Engineer: The site on Gp34.23 is a largely helical surface where hydrophobic side chains lie among charged ones, mostly arginines and lysines. How does a nanobody cover the greasy parts while accommodating the charges?

The target is: MNCKKKVEVTQTQAQAIEEGKKHYLKMAHEDSEKVIRICGEFKPWEFMRLVFVAEHFLADIGAKPPWEESFAPLNSISPLDLRRAIKYGYVIKEDVENGKAA

The starting binder is: ELQLVESGGGLVQAGGSLTVSCAASGFTSIAAAMHWSRQAPGKERELVATITIIGRIYYADTVKGRFTISRDNAKNTLYLQMNSLKPEDTAMYYCARLDDDDDRFFYWGQGTQVTVSG

Co-folded model of the target and the binder:
Amino acid sequence: MNCKKKVEVTQTQAQAIEEGKKHYLKMAHEDSEKVIRICGEFKPWEFMRLVFVAEHFLADIGAKPPWEESFAPLNSISPLDLRRAIKYGYVIKEDVENGKAA
Amino acid sequence: ELQLVESGGGLVQAGGSLTVSCAASGFTSIAAAMHWSRQAPGKERELVATITIIGRIYYADTVKGRFTISRDNAKNTLYLQMNSLKPEDTAMYYCARLDDDDDRFFYWGQGTQVTVSG
């Protein structure tokens, strides 16, 4: 039975993840009817995860431009790792090396 | 069991039209995105069209204006309507699903062959 290990990310990657979560949560709250149509009920966190990961997947396969500015660190995170980081959390690599976890 | 099955491929004359379908079965999660890719013999696989859960649609430049992607969530089916077909559209067309599941990120179909003559 596989125990799932938390995704390890750098500090700048963590900042980009949190900024993305804020961005797509804001989107969910700005259009709650869209969230309900997609999710069946108002689930802004689930909406954020689904949309953020899909947008990152599209950037990853080249269907849209890579992330820029504060989001650029996402370009070094796989879509699967982003999903795991959002759903289950992550640890910062430097803290793991020093015996800390997030 | 989880399956993606493409159908609707075949032989068509240049300038003609064809619709390929991808039926999904066994999935209980919401698809974050689905897409069509294609591969001609001896060539690299090419992304053709993508549709996301929020309805954003992207097309490769080579098919824009000629192909239309759509999906029917009630039937769990993805479509690709191909118009004004050219011999260079000849390829195996593959359906793919980006899933919200930890164990697998992508599910792929076996493909359906589209051959454009003339």

Analyst: The structures here are computed, not measured, so every effect on binding is a prediction too. Substituted residues are always the binder's, and their contact partners the target's.

Engineer: The first candidate puts glutamate in place of Ile53, which rests against target Ile38 from CDR2. Might it bind more poorly?

Analyst: No, predicted binding is similar, so the start remains our baseline. Glutamate keeps Ile38 and adds Leu50, perhaps because its carbon stem can stand in for isoleucine.

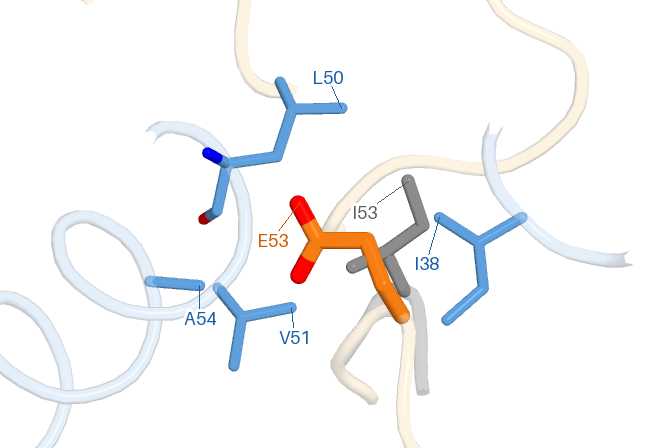
Glutamate in place of Ile53 near target Ile38 and Leu50, with the old side chain gray, the new orange and target residues blue. Throughout, dashed lines are the polar contacts of just the one model drawn; only those that persist from model to model count as bonds in the text.

Engineer: Would glutamine in place of Thr52, which touches target Leu58 from CDR2, bind weaker or stronger?

Analyst: Probably neither; the predictions are roughly equal. It adds Ala54 and a hydrogen bond to Glu55, which may only repay the cost of displacing water. Threonine stays.

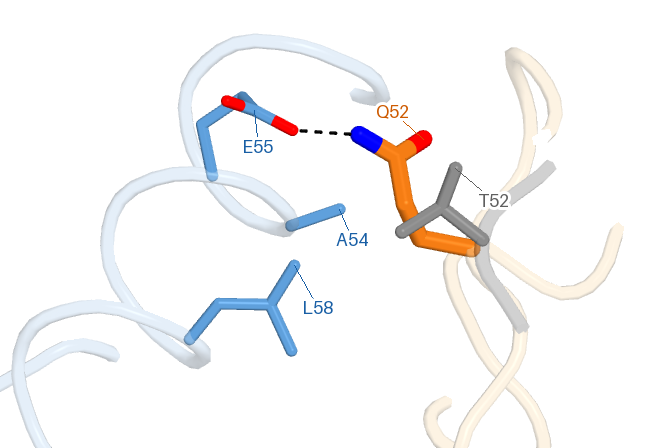
Glutamine in place of Thr52, beside target Ala54, Glu55 and Leu58.

Engineer: In CDR3, Leu98 touches target Phe57, while Asp100 pairs with Arg49 and touches Leu50. Where does a candidate with phenylalanine and histidine in their respective places land?

Analyst: Below the baseline in predicted binding. Phe98 adds Val53 and Ala54, but His100 loses the salt bridge, which may outweigh that packing.

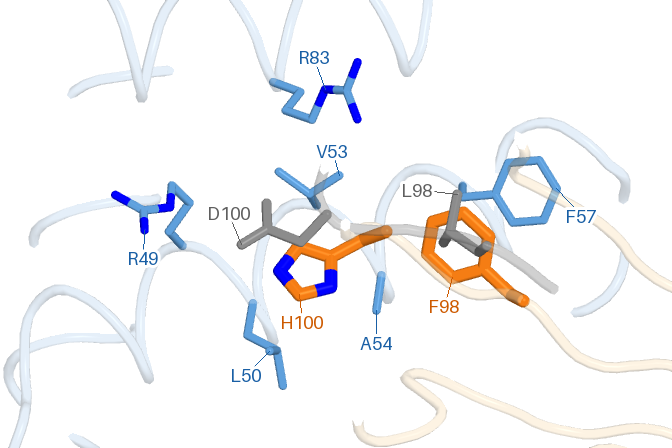
Phenylalanine at 98 and histidine at 100, with target Arg49, Leu50 and Phe57.

Engineer: Explain the effect of tyrosine in place of Ile53, valine of Ile54, tryptophan of Tyr58 and glutamine of Asp102. The first three cover target Ile38, Phe47, Val51 and Leu58; Asp102 hydrogen-bonds to Tyr88.

Analyst: They impair predicted binding. The binder cannot be placed reliably, so no contacts explain why.

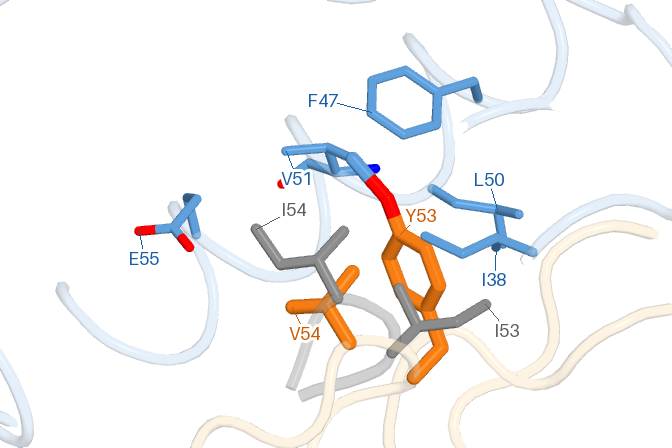
Tyrosine at 53 and valine at 54, with target Ile38, Phe47 and Val51.

Engineer: Is binding better with glutamate in place of Asp101, a CDR3 residue making a backbone hydrogen bond to target Arg83?

Analyst: Better, yes, by prediction, and this becomes the baseline. Glu101 has no lasting target contact, so the contacts leave the gain unexplained.

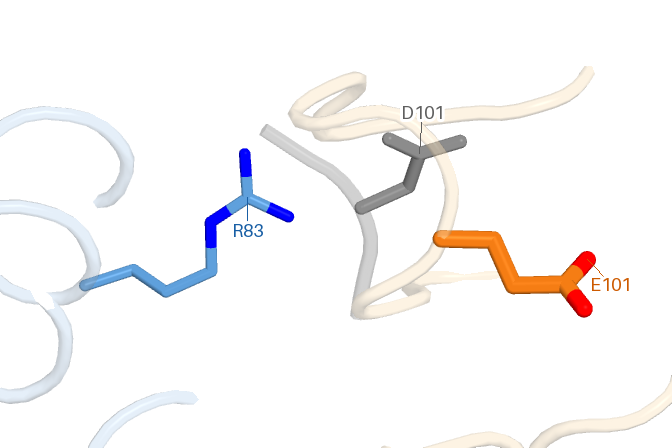
Glutamate in place of Asp101, near target Arg83.

Engineer: CDR3's Phe105 lies against target Val53, Phe57, Pro79 and Leu80, and Phe106 against Phe57. Should methionine in place of Phe105, with tyrosine in place of Phe106, count as a gain?

Analyst: No, a loss is predicted. Tyr106 keeps Phe57, while Met105 trades Val53 and Phe57 for Arg83. Binder Arg104 also loses its backbone bond to Arg83, which may contribute.

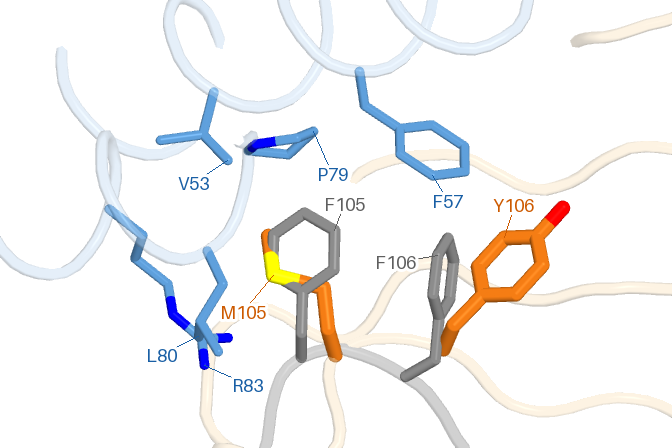
Methionine at 105 and tyrosine at 106, with target Phe57, Pro79 and Leu80.

Engineer: Asp102 now has no stable target partner. Might phenylalanine in its place bind more poorly?

Analyst: Yes, poorer binding is expected. Phe102 makes a backbone bond to target Arg83, but binder Asp99 and Arg104 lose theirs, suggesting a less favorable loop arrangement in this baseline.

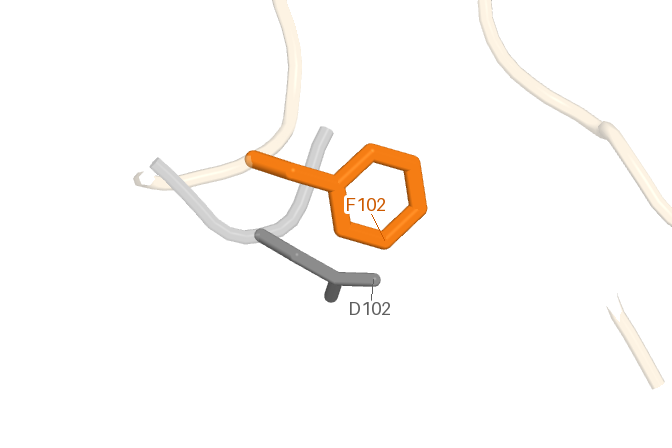
Phenylalanine in place of Asp102, with no target residue near enough to draw.

Engineer: CDR1's Ala32 touches target Leu50, and CDR3's Asp103 bonds with Lys4, Arg83 and Tyr88. Is binding weaker or stronger with tryptophan in place of Ala32 and tyrosine in place of Asp103?

Analyst: Roughly equal, as modelled, so neither is kept. The binder shifts, Trp32 finds no consistent partner, and Tyr103 settles against Leu50 and Val53. New packing may offset the lost polar bonds.

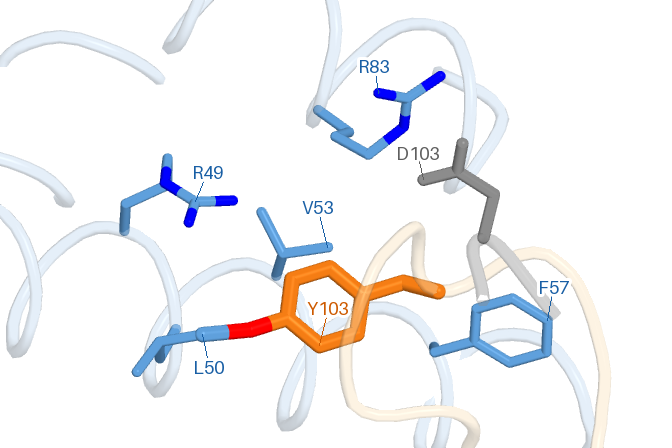
Tyrosine in place of Asp103 near target Leu50 and Val53, with the old binder overlaid on the new pose.

Engineer: Take serine in place of Ile53, phenylalanine of Ile54, isoleucine of Leu98 and glutamine of Arg104. The old isoleucines cover target Ile38, Leu50, Phe47 and Val51; Leu98 meets Phe57, and Arg104 bonds to Arg83. Where does this land?

Analyst: Below the baseline, by prediction. Ser53 only grazes the target, Phe54 gains neighbors but leaves Phe47, Ile98 keeps Phe57, and Gln104 disengages. Thinner packing at 53 and the lost bond are plausible causes.

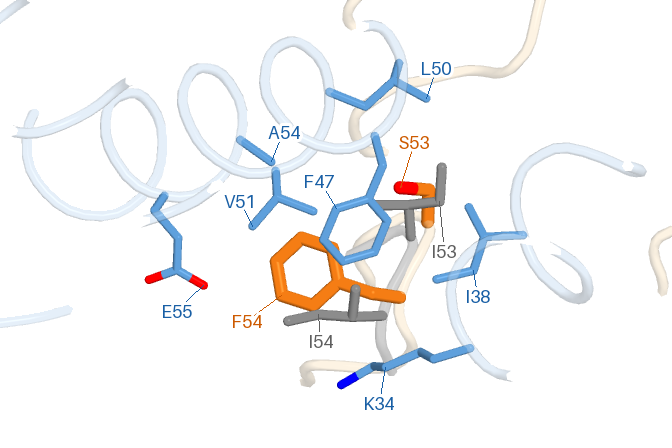
Serine at 53 and phenylalanine at 54, with target Ile38, Phe47 and Val51.

Engineer: What happens with serine in place of both Ile54 and Phe105, glutamate of Asp100 and glycine of Arg104? The first two cover hydrophobic patches, Asp100 pairs with target Arg49 and Lys87, and Arg104 bonds to Arg83.

Analyst: Predicted binding suffers. All four positions lose most or all contact. Serine is probably too small and polar for those patches, and Glu100 keeps the charge without the salt bridges.

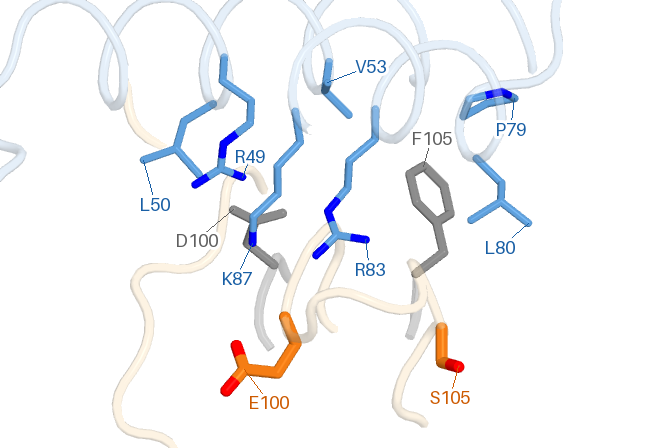
Glutamate at 100 and serine at 105, with target Arg49, Pro79 and Lys87.

Engineer: Is binding better with leucine in place of both Ile54 and Phe105, arginine of Leu98 and aspartate of Glu101? Glu101 is unengaged; the others lie on hydrophobic surface around target Phe47 and Phe57.

Analyst: No, it is predicted to be worse. Leu54 and Arg98 keep the old partners, Leu105 holds only Leu80, and Asp101 skims Lys4 and Lys87. Placing a charge against Phe57 may hurt, as may undoing the gain at 101.

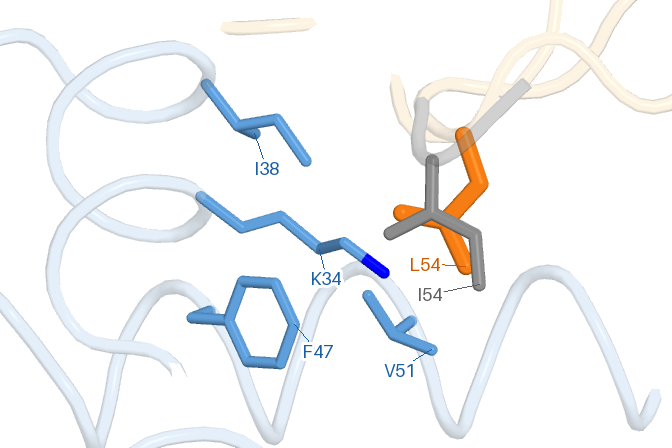
Leucine in place of Ile54, with target Phe47 and Val51.

Engineer: Is leucine in place of Phe105 a gain on its own? The ring touches target Val53, Phe57, Pro79 and Leu80.

Analyst: No, it is computed to be neutral, and the baseline stands. Leucine retains Pro79 and Leu80, suggesting the ring is dispensable.

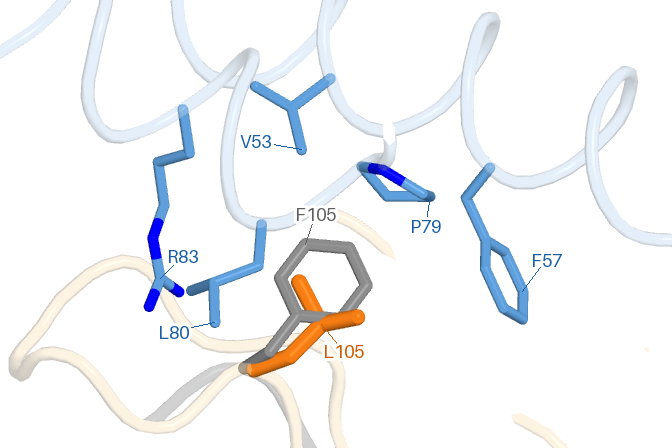
Leucine in place of Phe105, with target Phe57, Pro79 and Leu80.

Engineer: In CDR2, Ile54 touches target Phe47 and Val51, and Tyr58 touches Leu58, Ala63 and Lys64. Might leucine and histidine in their respective places bind more poorly?

Analyst: No, better binding is expected, and both enter the baseline. Leu54 keeps the same partners, His58 touches only Ala63, and binder Arg56 no longer sits close to target Lys64. Reduced repulsion may help, though neither substitution can be credited alone.

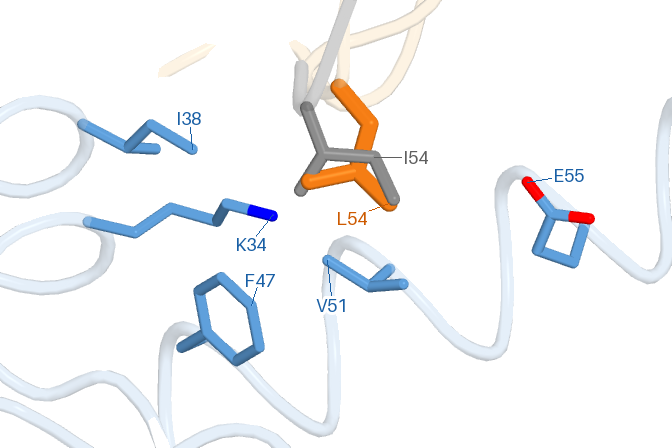
Leucine in place of Ile54, with target Phe47, Val51 and Glu55.

Engineer: Consider asparagine in place of Ile30, isoleucine of Leu54, tryptophan of Leu98 and alanine of Phe105. CDR1's Ile30 touches target Cys39 and Leu50; the rest cover the Phe47 and Phe57 patches. Weaker or stronger?

Analyst: Far weaker, the prediction says. Asn30 hydrogen-bonds to Ile38's backbone, Ile54 trades Phe47 for Ile38, and Trp98 spreads over the surface Ala105 vacates. Apparently this cannot replace the original hydrophobic packing.

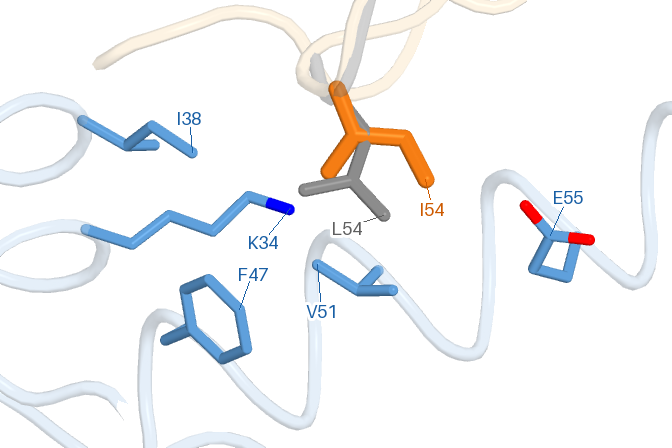
Isoleucine in place of Leu54, with target Ile38, Phe47 and Val51.

Engineer: In this baseline, Phe105 still touches target Val53, Phe57, Pro79 and Leu80. Where does leucine in its place land?

Analyst: On par in predicted binding, so phenylalanine stays. Contact with Pro79 and Leu80 again seems sufficient.

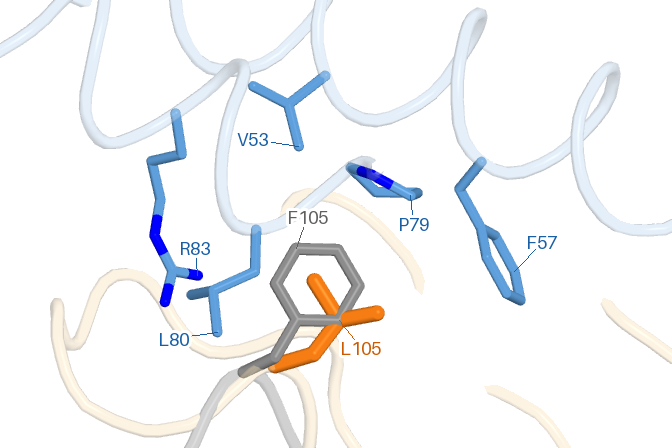
Leucine in place of Phe105, with target Val53, Pro79 and Leu80.

Engineer: Explain the effect of isoleucine in place of Thr50, methionine of Leu98, phenylalanine of Asp102 and leucine of Phe105. CDR2's Thr50 only brushes target Phe57, Leu58 and Ile61; Leu98 and Phe105 share Phe57, and Asp102 now has a backbone bond to Arg83.

Analyst: They enhance predicted binding, and all four join the baseline. Ile50 presses against Phe57 and Leu58, Met98 adds Ala54, Phe102 keeps the bond, and Leu105 touches Phe57 and Pro79. Fuller packing around Phe57 is a likely reason, but the credit belongs to the set.

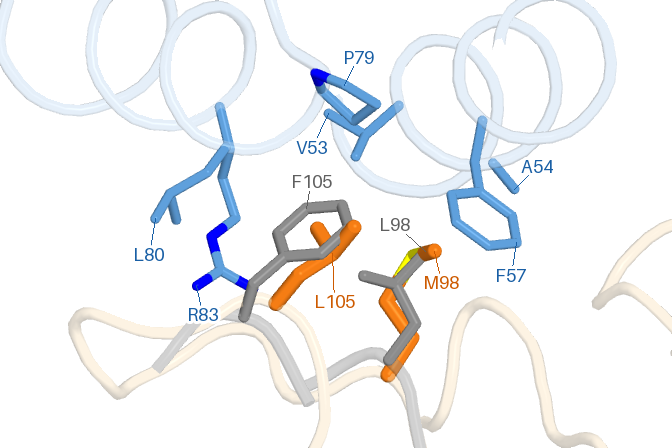
Methionine at 98 and leucine at 105, with target Ala54, Phe57 and Pro79.

Engineer: Is there a gain from tyrosine in place of Ile30, His58 and Asp103, plus tryptophan in place of Leu105? Ile30 touches target Cys39 and Leu50, His58 meets Ala63, Asp103 pairs with Arg84, and Leu105 covers Phe57 and Pro79.

Analyst: No, a large loss is predicted. Tyr58 keeps Ala63 and Trp105 reaches more surface, but Tyr30 leaves Leu50, Tyr103 forfeits the salt bridge, and binder Arg104 loses its bond to Arg83. Those losses may dominate.

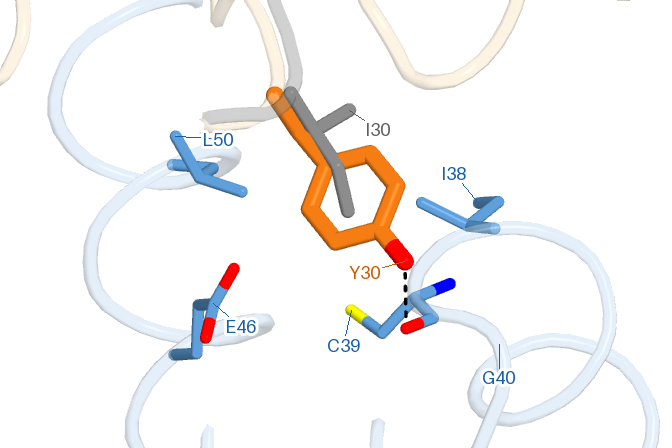
Tyrosine in place of Ile30, with target Cys39 and Leu50.

Engineer: Might asparagine in place of Arg56, tryptophan of His58, valine of Met98 and glutamate of Phe102 bind more poorly? CDR2's Arg56 pairs with target Glu55 and touches Leu58; the others meet Ala63, Ala54, Phe57 and Arg83.

Analyst: Yes, poorer binding is expected. Trp58 adds Ile61 and Glu102 keeps the backbone bond, but Asn56 reduces the salt bridge to a hydrogen bond and Val98 loses Ala54, probably a net cost.

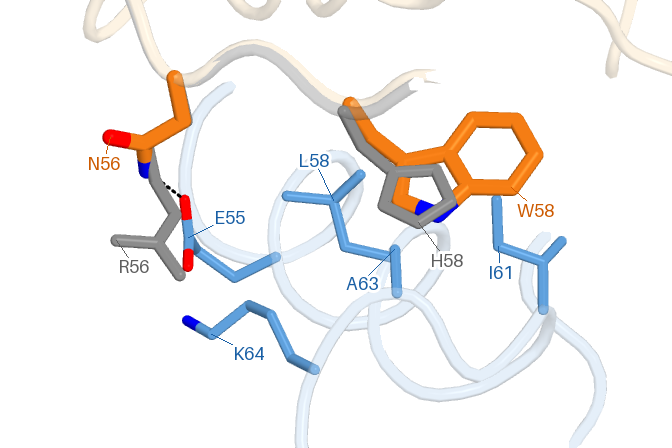
Asparagine at 56 and tryptophan at 58, with target Glu55, Ile61 and Ala63.

Engineer: Take serine in place of Arg56, asparagine of Asp103, glycine of Arg104 and isoleucine of Leu105. Their partners include target Glu55, Arg84, Arg83 and Phe57, respectively. Weaker or stronger?

Analyst: Weaker, as modelled. Gly104 keeps the backbone bond, but Ser56 and Asn103 lose their salt bridges and Ile105 holds only Pro79. The missing charge pairs probably contribute.

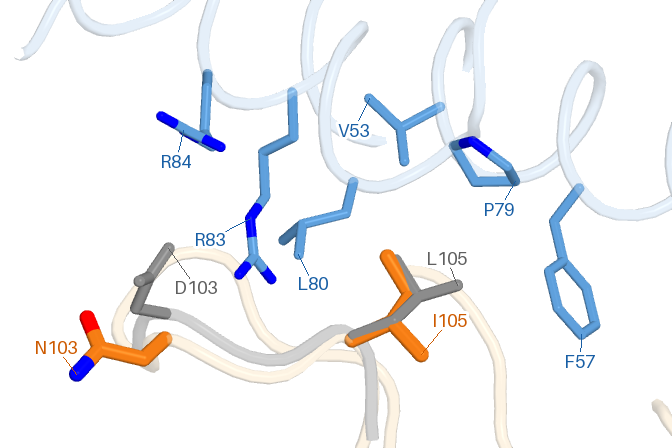
Asparagine at 103 and isoleucine at 105, with target Pro79, Arg83 and Arg84.

Engineer: Which design is best overall?

Analyst: The one carrying Ile50, Leu54, His58, Met98, Glu101, Phe102 and Leu105. It is predicted to bind far better than the start, with a confidently modelled interface.

Its sequence is: ELQLVESGGGLVQAGGSLTVSCAASGFTSIAAAMHWSRQAPGKERELVAIITILGRIHYADTVKGRFTISRDNAKNTLYLQMNSLKPEDTAMYYCARMDDEFDRLFYWGQGTQVTVSG

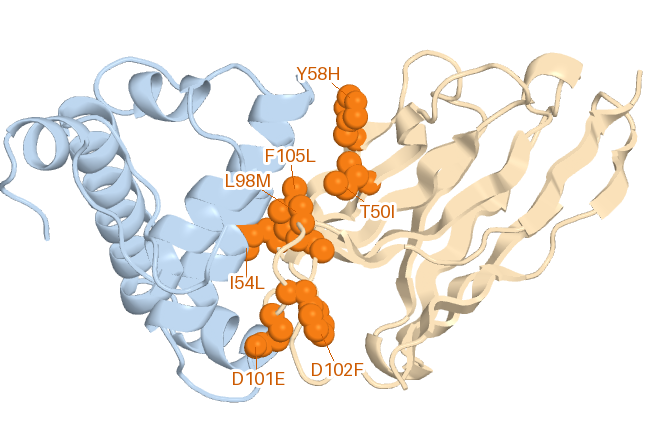
The final complex, with the target pale blue, the binder pale orange and substituted side chains as orange spheres.

Engineer: What does this target want from a binder?

Analyst: The predictions favor hydrophobic side chains at binder positions 50, 98, 105 and 106 around target Phe57, and aliphatic ones at 30, 53 and 54 over Ile38, Phe47, Leu50 and Val51. Leucine serves as well as phenylalanine at 105.

Around that core, they favor complementary charges: binder Arg56 with Glu55, Asp100 with Arg49, and Asp103 with Arg84, alongside backbone hydrogen bonds between CDR3 and Arg83. Glutamate is preferred to aspartate at 101, for no visible reason.

They disfavor designs that put small or polar residues on the hydrophobic patches or remove several salt bridges, and extra aromatic bulk brings no dependable benefit. Most of this evidence comes from combined substitutions, so individual preferences remain inferences.